The target is the HicB-like antitoxin of toxin-antitoxin system domain-containing protein from the Parcubacteria group.

Target sequence: MISFPSIKLTVNFIKDRKQVVAYSPALDISTVGKSEKHAKKRFQELVHIFLKDISERNVVAEVLTELGWRKITAPNRKSTWMPPDVHSINLKIPMVA

Starting antibody Fv, numbered sequentially along each chain: VH: QVQLVQSGAEVKKPGSSVKVSCKASGGYLKYLRISWVRQAPGQGLEWMGWINQFDRKENYAQKFQGRVIITADESSNTAYMELNSLKSEDTAVYYCAKSRPGSSSDSGETSLGPLDIWGQGTMVTVSS VL: DIVLTQTPLSLPVSLGDQASISCRSSQSLVNSNGNNYLHWYLQKPGQSPKLLIYKASNRESGVPDRFSGSGSGTDFTLKISRVEAEDLGVYFCSQTISIFTTTFGAGTKLELK

This is the structural model for those sequences.
């Protein structure tokens, strides 16, 4: 079993007319809000749904590999996934059930 | 490796609609960014739009806004492009293609990758 | 919209010639991460486009090293050091600097004299 601890993800906020788009290059998903704060909140919910979906379908490795993530195993530690873009900030993302 | 296989050629009358399918194999289409690109005979490539299935946000080129509907069905692993109110100038080969994931800078500027996997194309002929 | 202008539109060559195709963008294609989001495709007759060069200068896997891409900002070049018969077809540049839109150049037909 591979767990998803707290993961640093880059999230970009792009103004599109009177809306703000939140986008993750690492996950290639987006959402829209009426403000950056609103878009961030909706995006955190979206990431949870995405991670839960791939875990429940047992396709984590296939999906993350296609998105350019790498599985890293320390000699004395469990495996973890490293996103393709190492430039990130810490975001609190709910654990995938 | 992901592969994209499209539905067969179609002949349509003006004013009708066409729905082209694009089935993925070797991957899960639900997690891919699929674009649609068309090419009129002897002409260049014209991007039509793409869809993100998780929040159902479509992004269509302005030229096709209101006439194109891009959808996907996860149970069949298939994307669809429907073009309505067909005219003779819509005669073209229609391609589906997968984008390579995007990347960003430290300042948050974000760009997408190229279209790295293409379907074989579907000829749609619109004739009176 | 970002406009890509390719020159020439038709490039007659003999086999073994060097070929050079230009793509000029109406706006800068450089991301602040240092990469240029300009890509090159080859479309052979009756086939889908095939990715050759991504991010201005990176050869896609399986692409011969006689293909090279260069340029930055608004001016980009694709070079073929020794044209072979399998290289004939239409070359397109494309940009993906924005996450919402993609545009293509009009194409350059590489053909025998």
């Amino acid at each position: 079993m591979i767990s998803f601890p707290s993961i640093k993800l880059t999230v970009n906020f792009i103004k599109d007319r009177k809306q703000v788009v939140a986008y993750s290059p690492a996950l290639d998903i987006s959402t829209v809000g009426k403000s950056e704060k609103h878009a961030k909140k909706r995006f955190q919910e979206l990431v949870h749904i995405f991670l839960k979906d791939i875990s429940e379908r047992n396709v984590v490795a296939e999906v993350l590999t296609e998105l350019g993530w790498r599985k890293i195993t320390a000699p004395n530690r469990k495996s973890t996934w490293m996103p393709p873009d190492v430039h990130s900030i810490n975001l609190k993302i709910p654990m995938v059930a | 490796q992901v592969q994209l296989v499209q539905s067969g050629a179609e002949v349509k009358k003006p004013g009708s609609s066409v729905k082209v399918s694009c089935k993925a194999s070797g991957g899960y289409l639900k997690y891919l960014r699929i674009s649609w690109v068309r090419q009129a005979p002897g002409q260049g490539l014209e991007w039509m739009g793409w869809i993100n299935q998780f929040d159902r946000k479509e992004n269509y080129a302005q030229k096709f806004q209101g006439r194109v509907i891009i959808t996907a069905d996860e149970s069949s692993n298939t994307a669809y492009m429907e073009l309505n109110s067909l005219k003779s100038e819509d005669t073209a080969v229609y391609y589906c293609a997968k984008s390579r994931p995007g990347s960003s800078s430290d300042s948050g500027e974000t760009s997408l990758g190229p279209l790295d996997i293409w379907g074989q194309g579907t000829m749609v002929t619109v004739s009176s | 919209d970002i406009v890509l202008t390719q020159t020439p539109l038709s490039l007659p060559v003999s086999l073994g010639d060097q070929a050079s195709i230009s793509c000029r963008s109406s706006q800068s294609l450089v991301n602040s991460n240092g990469n240029n989001y300009l890509h090159w495709y080859l479309q052979k007759p009756g086939q889908s486009p095939k990715l050759l060069i991504y991010k201005a200068s990176n050869r896609e896997s399986g692409v011969p090293d006689r293909f090279s891409g260069s340029g930055s900002g608004t001016d980009f070049t694709l070079k073929i050091s020794r044209v072979e018969a399998e290289d004939l077809g239409v070359y397109f540049c494309s940009q993906t600097i924005s996450i919402f839109t993609t545009t293509f150049g009009a194409g350059t037909k590489l053909e025998l004299k």

All structures and binding outcomes here are computational predictions, not measurements.

The first mutant changes heavy-chain lysine 98 to glutamine, and the predicted verdict is destabilizing for binding. The substitution removes a positive charge at the base of CDR-H3. Neither the starting design nor the mutant has a reliable position on the target, so no contact can explain the difference. The starting design stands as the current lead.

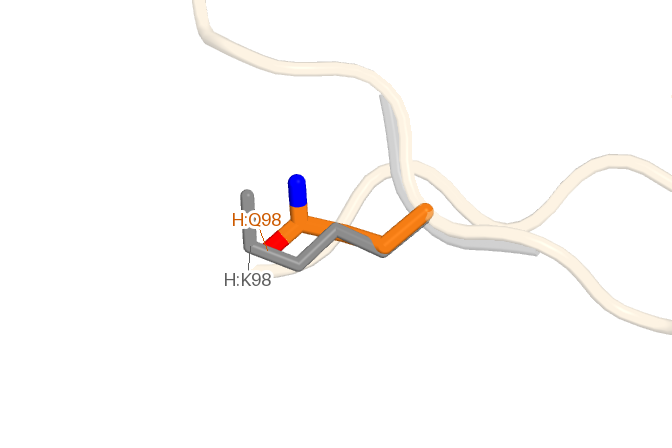
Heavy-chain lysine 98 to glutamine, with the old binder overlaid on the new pose; close-ups show old side chains in gray, new ones in orange and target residues in blue, though none is near enough here. The close-ups each come from a single predicted structure, whose polar contacts are dashed; some don't hold up in repeat predictions, and the text doesn't count them.

The next mutant changes heavy-chain lysine 98 to leucine and leucine 112 to isoleucine, and its predicted affinity falls. Both sit in CDR-H3, where one trades charge for hydrocarbon and the other moves a branch closer to the backbone. The binding site remains uncertain, and the two effects cannot be separated.

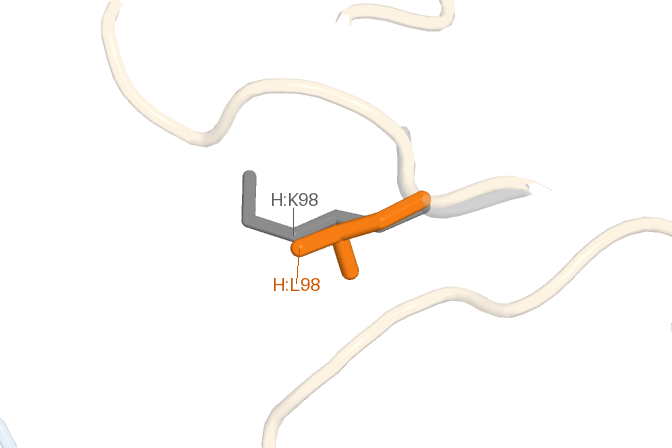
Heavy-chain lysine 98 to leucine, with the old binder overlaid on the new pose and no target residue in range.

With heavy-chain asparagine 52 to phenylalanine and serine 111 to alanine, computed affinity goes down. CDR-H2 gains an aromatic ring and CDR-H3 loses a hydroxyl. Nonpolar groups tend to help when they have a matching surface to cover, and no such fit can be established here.

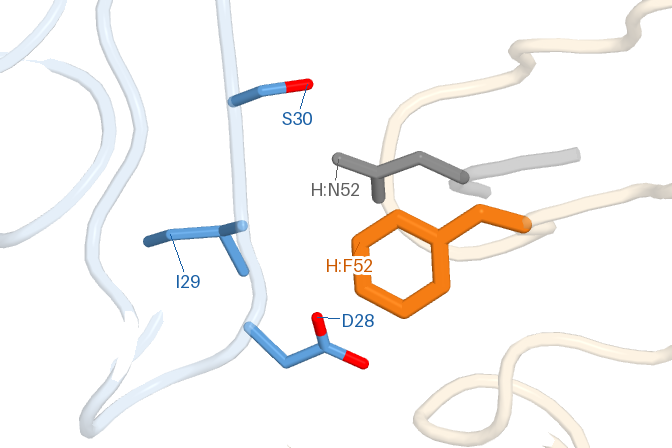
Heavy-chain asparagine 52 to phenylalanine, with target Asp28, Ile29 and Ser30.

Relative to the current lead, a mutant with heavy-chain leucine 32 to phenylalanine and phenylalanine 54 to glycine is predicted to bind worse. It adds bulk to CDR-H1 while removing a whole side chain from CDR-H2, which probably makes that loop more flexible. Its placement is too uncertain to show which matters.

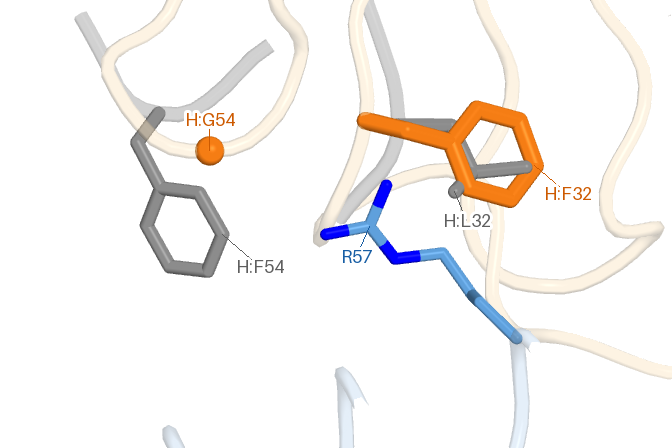
Heavy-chain phenylalanine 54 to glycine and leucine 32 to phenylalanine, with target Arg57 and the old binder overlaid on the new pose.

Changing heavy-chain tyrosine 31 to tryptophan and asparagine 52 to isoleucine makes the predicted interaction weaker. CDR-H1 gets a larger ring without the hydroxyl, and CDR-H2 loses a polar amide. There are still no trustworthy contacts to interpret.

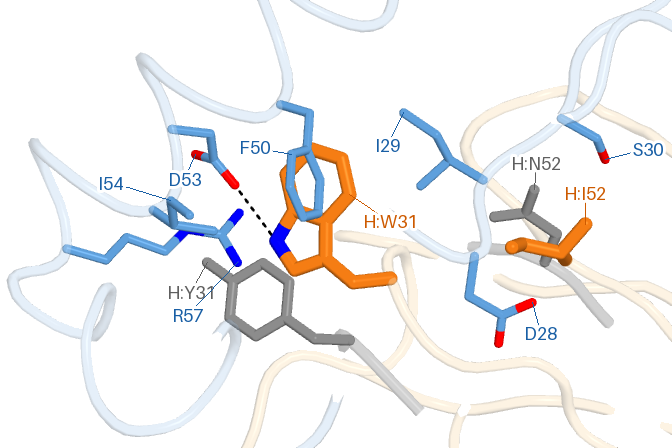
Heavy-chain tyrosine 31 to tryptophan and asparagine 52 to isoleucine, with target Asp28, Ile29, Ser30, Phe50, Asp53, Ile54 and Arg57.

The modeling suggests that heavy-chain lysine 30 to tyrosine, together with aspartate 55 to isoleucine, loosens binding. CDR-H1 and CDR-H2 each give up a charge for a more hydrophobic side chain, and the antibody still finds no definite site.

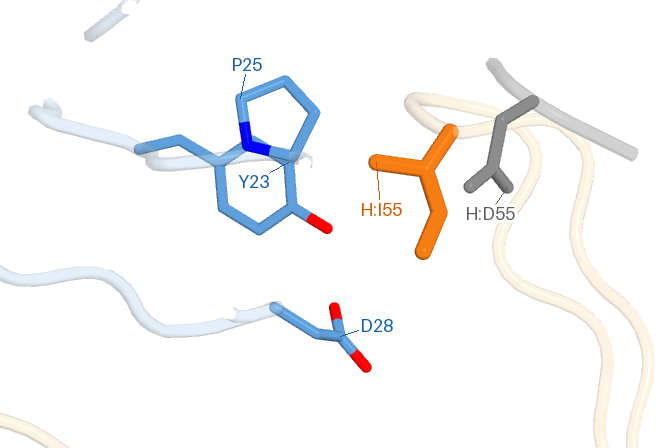
Heavy-chain aspartate 55 to isoleucine, with target Tyr23, Pro25 and Asp28 and the old binder overlaid on the new pose.

For heavy-chain tyrosine 31 to leucine with aspartate 55 to asparagine, the predicted verdict is destabilizing. The first removes an aromatic ring from CDR-H1, while the second keeps a CDR-H2 side chain's shape but neutralizes it. The structure is too doubtful to assign a cause.

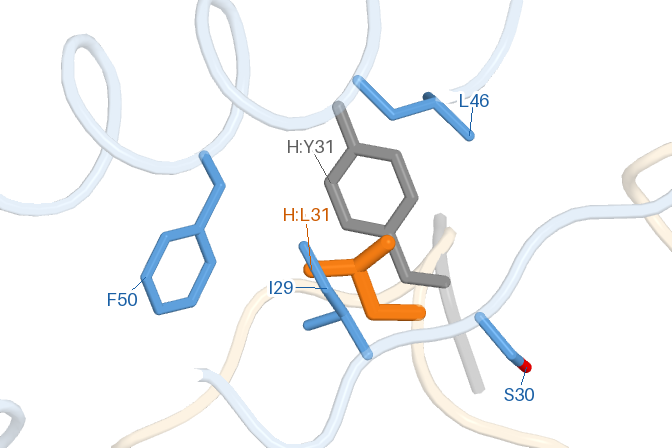
Heavy-chain tyrosine 31 to leucine, with target Ile29, Ser30, Leu46 and Phe50 and the old binder overlaid on the new pose.

Another mutant combines heavy-chain phenylalanine 54 to leucine, aspartate 55 to serine, proline 101 to glutamate and threonine 110 to asparagine, and its predicted affinity falls. Neighboring CDR-H2 side chains shrink, and CDR-H3 exchanges a rigid ring for a flexible acid. With no settled pose, none of the four can be singled out.

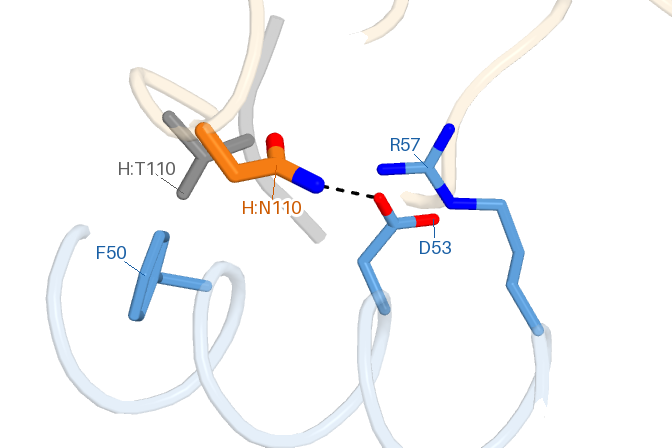
Heavy-chain threonine 110 to asparagine, with target Phe50, Asp53 and Arg57 and the old binder overlaid on the new pose.

With heavy-chain threonine 110 to glutamate alone, computed affinity goes down. The loss belongs to this new acid in CDR-H3, although the uncertain pose leaves the reason open. None of the substitutions so far is carried forward.

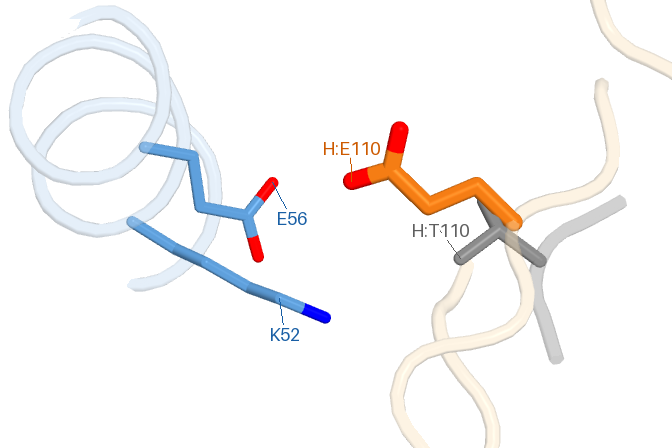
Heavy-chain threonine 110 to glutamate, with target Lys52 and Glu56 and the old binder overlaid on the new pose.

Relative to the current lead, a mutant with heavy-chain lysine 30 to arginine and threonine 110 to proline is predicted to bind far better. Where there was no dependable pose, there is now an interface to read. In CDR-H1, Arg30 forms a salt bridge with Asp53 on a target helix. It also lies against the target's Arg57, an approach between like charges that arginine's flat, delocalized end group can tolerate. In CDR-H3, Pro110 rests on the target's strand residues Asn12, Ile14 and Tyr23. Proline offers a nonpolar ring and restricts the backbone, which may help this long loop settle. This mutant alone cannot divide the credit, and both substitutions enter the new current lead.

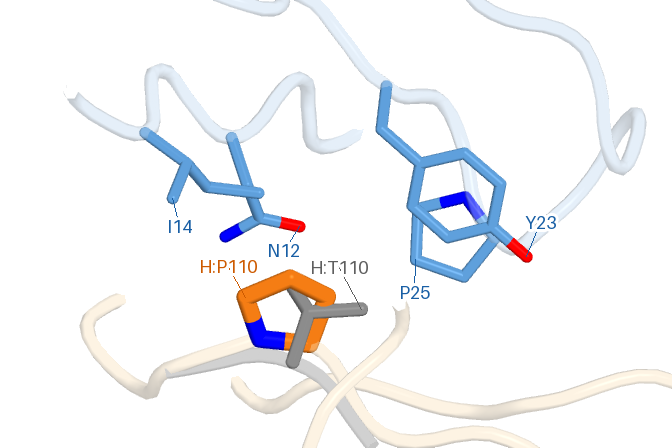
Heavy-chain threonine 110 to proline, with target Asn12, Ile14, Tyr23 and Pro25.

Changing heavy-chain arginine 30 to histidine, tyrosine 31 to glutamate, glycine 108 to aspartate and glutamate 109 to methionine makes the predicted interaction far weaker. The pose becomes unreliable again. In the current lead, Tyr31 covers the target's Phe50, Ile54, Val59 and Val63 and hydrogen-bonds to Asp53. Glutamate would bring a charge to that hydrophobic patch, next to another acid, while the shorter, mostly neutral histidine is a poor replacement in the Arg30 salt bridge.

In CDR-H3, Gly108 makes a backbone hydrogen bond to the target's Asn12, which Glu109 only grazes. Adding a side chain at 108 might disturb that approach. Any of these changes could contribute, and all are dropped.

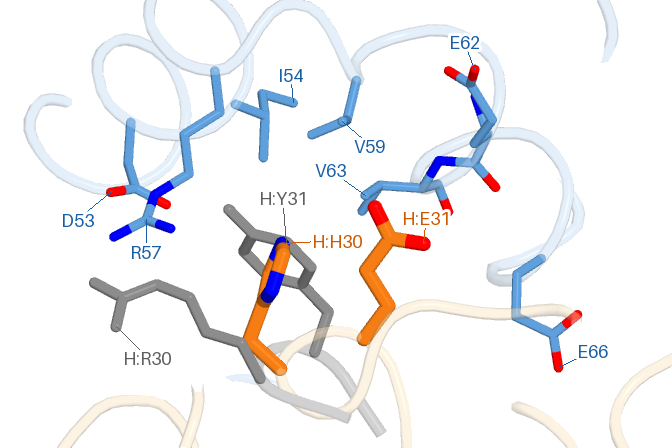
Heavy-chain tyrosine 31 to glutamate and arginine 30 to histidine, overlaid on the earlier pose, with target Asp53, Ile54, Arg57, Val59, Glu62, Val63 and Glu66.

The modeling suggests that heavy-chain proline 101 to aspartate loosens binding greatly. In the current lead, this CDR-H3 proline sits against the target's Leu67, whereas the mutant has no dependable pose. Aspartate probably suits the spot poorly, since it frees the backbone and puts a negative charge near a leucine and the target's acidic Asp28 and Glu66. Pro101 stays.

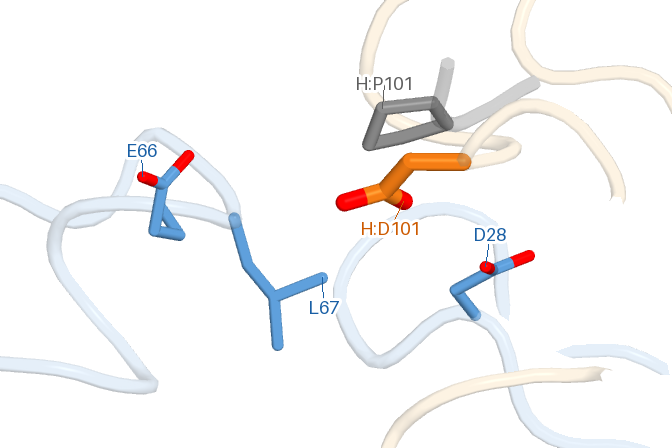
Heavy-chain proline 101 to aspartate, with target Asp28, Glu66 and Leu67.

For heavy-chain glycine 102 to arginine, the predicted verdict is strongly destabilizing. Gly102, also in CDR-H3, only brushes the target's Tyr23 and Pro25, yet replacing it leaves the antibody without a clear placement. The loop may pass too close to the target to fit a long side chain, or it may need a bend that glycine makes easily. Light contact does not mean that a position is free to change, and the glycine is kept.

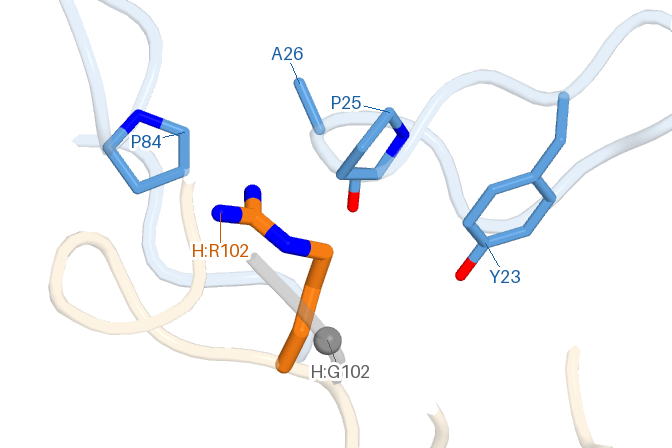
Heavy-chain glycine 102 to arginine, with target Tyr23, Pro25, Ala26 and Pro84.

The next mutant pairs heavy-chain proline 101 to phenylalanine with light-chain phenylalanine 100 to threonine, and its predicted affinity falls sharply. The defined pose disappears. In the current lead, light-chain Phe100 in CDR-L3 spreads over the target's Ile14, Asp16 and Val21, a surface that a small, polar threonine would struggle to cover. On the heavy chain, phenylalanine is nonpolar like the proline beside the target's Leu67, but bulkier and less constraining. Every mutant that replaces Pro101 has lost ground, which hints that its shape matters, although here the light-chain substitution could be responsible. Neither is retained.

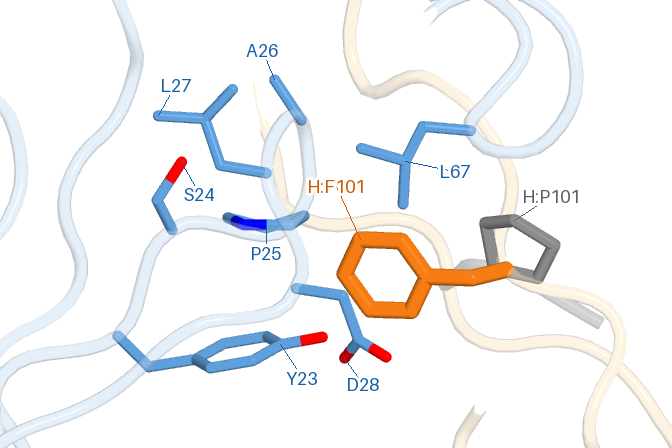
Heavy-chain proline 101 to phenylalanine, overlaid on the earlier pose, with target Tyr23, Ser24, Pro25, Ala26, Leu27, Asp28 and Leu67.

With heavy-chain proline 110 to threonine, which restores the starting residue, computed affinity goes down. Thr110 still touches the target's Asn12 and Tyr23 and adds a hydrogen bond to Asn12, but it loses the proline's contact with Ile14. Nearby, heavy-chain Pro101 comes against the target's Asp28, and the Gly102 backbone hydrogen-bonds to Tyr23. These gains apparently do not make up for the proline's nonpolar fit or stiffness, so Pro110 stays.

This mutant differs from the starting design only by heavy-chain Arg30, and it still has a defined pose. That suggests the arginine is enough to locate the antibody, with the proline adding a benefit of its own.

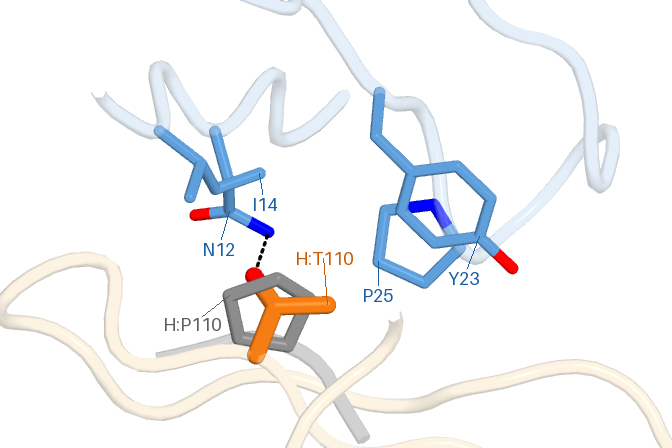
Heavy-chain proline 110 to threonine, with target Asn12, Ile14, Tyr23 and Pro25.

Relative to the current lead, heavy-chain lysine 57 to methionine is predicted to bind better. The lysine, in CDR-H2, makes only glancing contact with the target's Val21, Ser30 and Val32, while methionine settles against Ser30. A similarly long but neutral side chain plausibly suits this uncharged strand surface, which offers a lysine no acidic partner. The backbone hydrogen bond from heavy-chain Gly102 to the target's Tyr23 appears too, but it also formed in the previous mutant and so is no guarantee of improvement. Met57 joins the current lead.

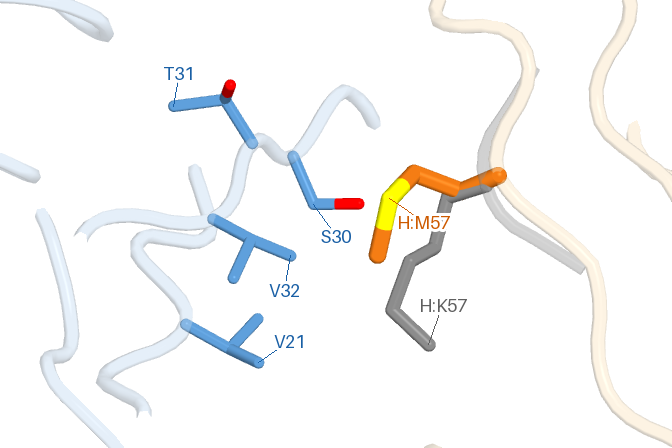
Heavy-chain lysine 57 to methionine, with target Val21, Ser30, Thr31 and Val32.

Changing heavy-chain asparagine 52 to phenylalanine, asparagine 59 to leucine and serine 99 to threonine, along with light-chain isoleucine 99 to phenylalanine, makes the predicted interaction stronger. In CDR-H2, position 52 gives up a hydrogen bond to the backbone of the target's Asp28 and instead lays a ring against Asp28 and Ile29. Heavy-chain Phe54 now reaches Ile29 as well. In CDR-L3, position 99 shifts from the target's Ile14 and Tyr23 to Val21 and Tyr23. Heavy-chain Tyr31 loses some packing against the target's Asp53, and heavy-chain positions 59 and 99 have no lasting target contact before or after.

Broader aromatic coverage of the strands is a reasonable explanation, but no substitution is isolated. Heavy-chain Phe52 also appeared in an earlier mutant that fared worse, with a different partner substitution and no established pose, so its value may depend on context. All four pass into the current lead.

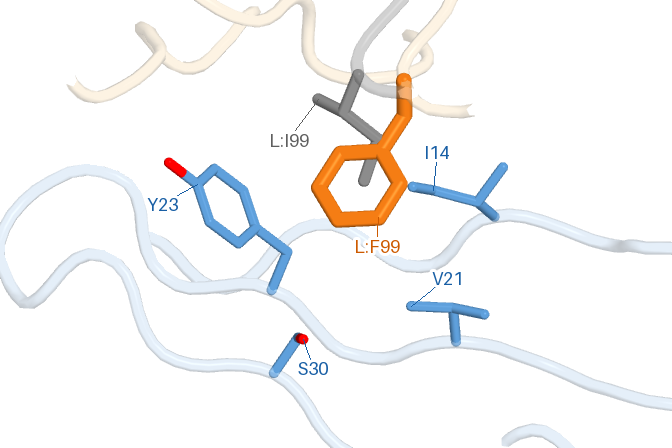
Light-chain isoleucine 99 to phenylalanine, with target Ile14, Val21, Tyr23 and Ser30.

The modeling suggests that combining heavy-chain tyrosine 28 to glutamine, phenylalanine 54 to alanine, serine 104 to threonine and proline 110 to arginine loosens binding greatly. The mutant can no longer be placed with confidence. In the current lead, Tyr28 in CDR-H1 leans on the target's Val59 and Glu62 and hydrogen-bonds to Glu62. Phe54 nestles among the target's Ile29, Leu46, Ile49, Phe50 and Asp53, a largely hydrophobic space that alanine could not fill. Arginine removes the Pro110 ring already found to be helpful, while Ser104 only skims the target's Thr10, Pro25 and Asp85. The loss of the rings is the likeliest cause, though their shares are unknown, and the current lead is unchanged.

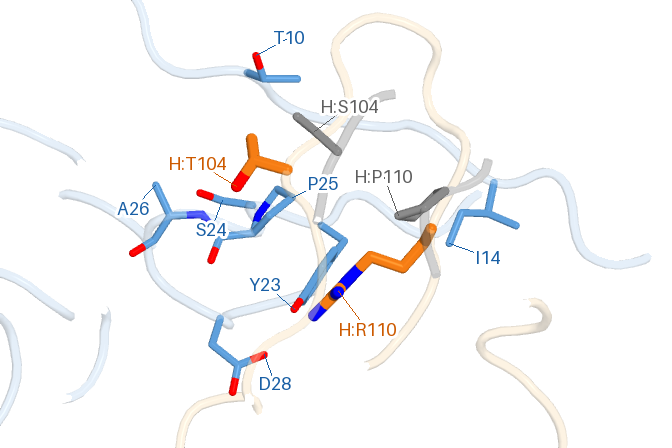
Heavy-chain serine 104 to threonine and proline 110 to arginine, overlaid on the earlier pose, with target Thr10, Ile14, Tyr23, Ser24, Pro25, Ala26 and Asp28.

The best design overall therefore carries heavy-chain Arg30, Phe52, Met57, Leu59, Thr99 and Pro110, plus light-chain Phe99. It is predicted to bind far better than the starting design, with moderate confidence in the modeled interface.

Final sequence: VH: QVQLVQSGAEVKKPGSSVKVSCKASGGYLRYLRISWVRQAPGQGLEWMGWIFQFDRMELYAQKFQGRVIITADESSNTAYMELNSLKSEDTAVYYCAKTRPGSSSDSGEPSLGPLDIWGQGTMVTVSS VL: DIVLTQTPLSLPVSLGDQASISCRSSQSLVNSNGNNYLHWYLQKPGQSPKLLIYKASNRESGVPDRFSGSGSGTDFTLKISRVEAEDLGVYFCSQTISFFTTTFGAGTKLELK

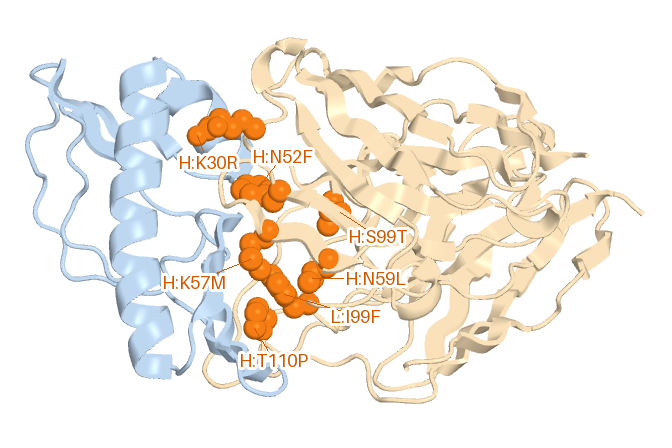
The whole final complex, with the target in pale blue, the binder in pale orange and the side chains that differ from the start as orange spheres.

On this target, the predictions favor rings over the hydrophobic surfaces and matching polar groups around them. Along the target's helices, heavy-chain Phe54 meets Leu46, Ile49 and Phe50, while heavy-chain Tyr31 and Tyr28 cover the stretch from Phe50 to Val63 and hydrogen-bond to Asp53 and Glu62. Along the target's strands, Ile14, Val21, Tyr23 and Ile29 take nonpolar partners, including heavy-chain Pro110, Phe52 and Leu112 and light-chain Phe99 and Phe100.

Among the polar contacts, the best supported is the salt bridge from heavy-chain Arg30 to the target's Asp53. The final model also pairs heavy-chain Arg33 with target Asp28, heavy-chain Lys98 with target Glu66, and heavy-chain framework Glu74 with target Arg57, while heavy-chain Asp55 hydrogen-bonds to target Ser30. None of these further pairings is tested individually in this pose.

The clearest evidence from single substitutions favors proline at heavy-chain 101 and 110, glycine at 102, and neutral methionine over lysine at 57. The predictions argue against an acid at heavy-chain 101, a long charged side chain at 102, and trading the Pro110 ring for a hydrogen bond. Less directly, they discourage replacing the aromatic residues on the target's hydrophobic patches with small or charged ones.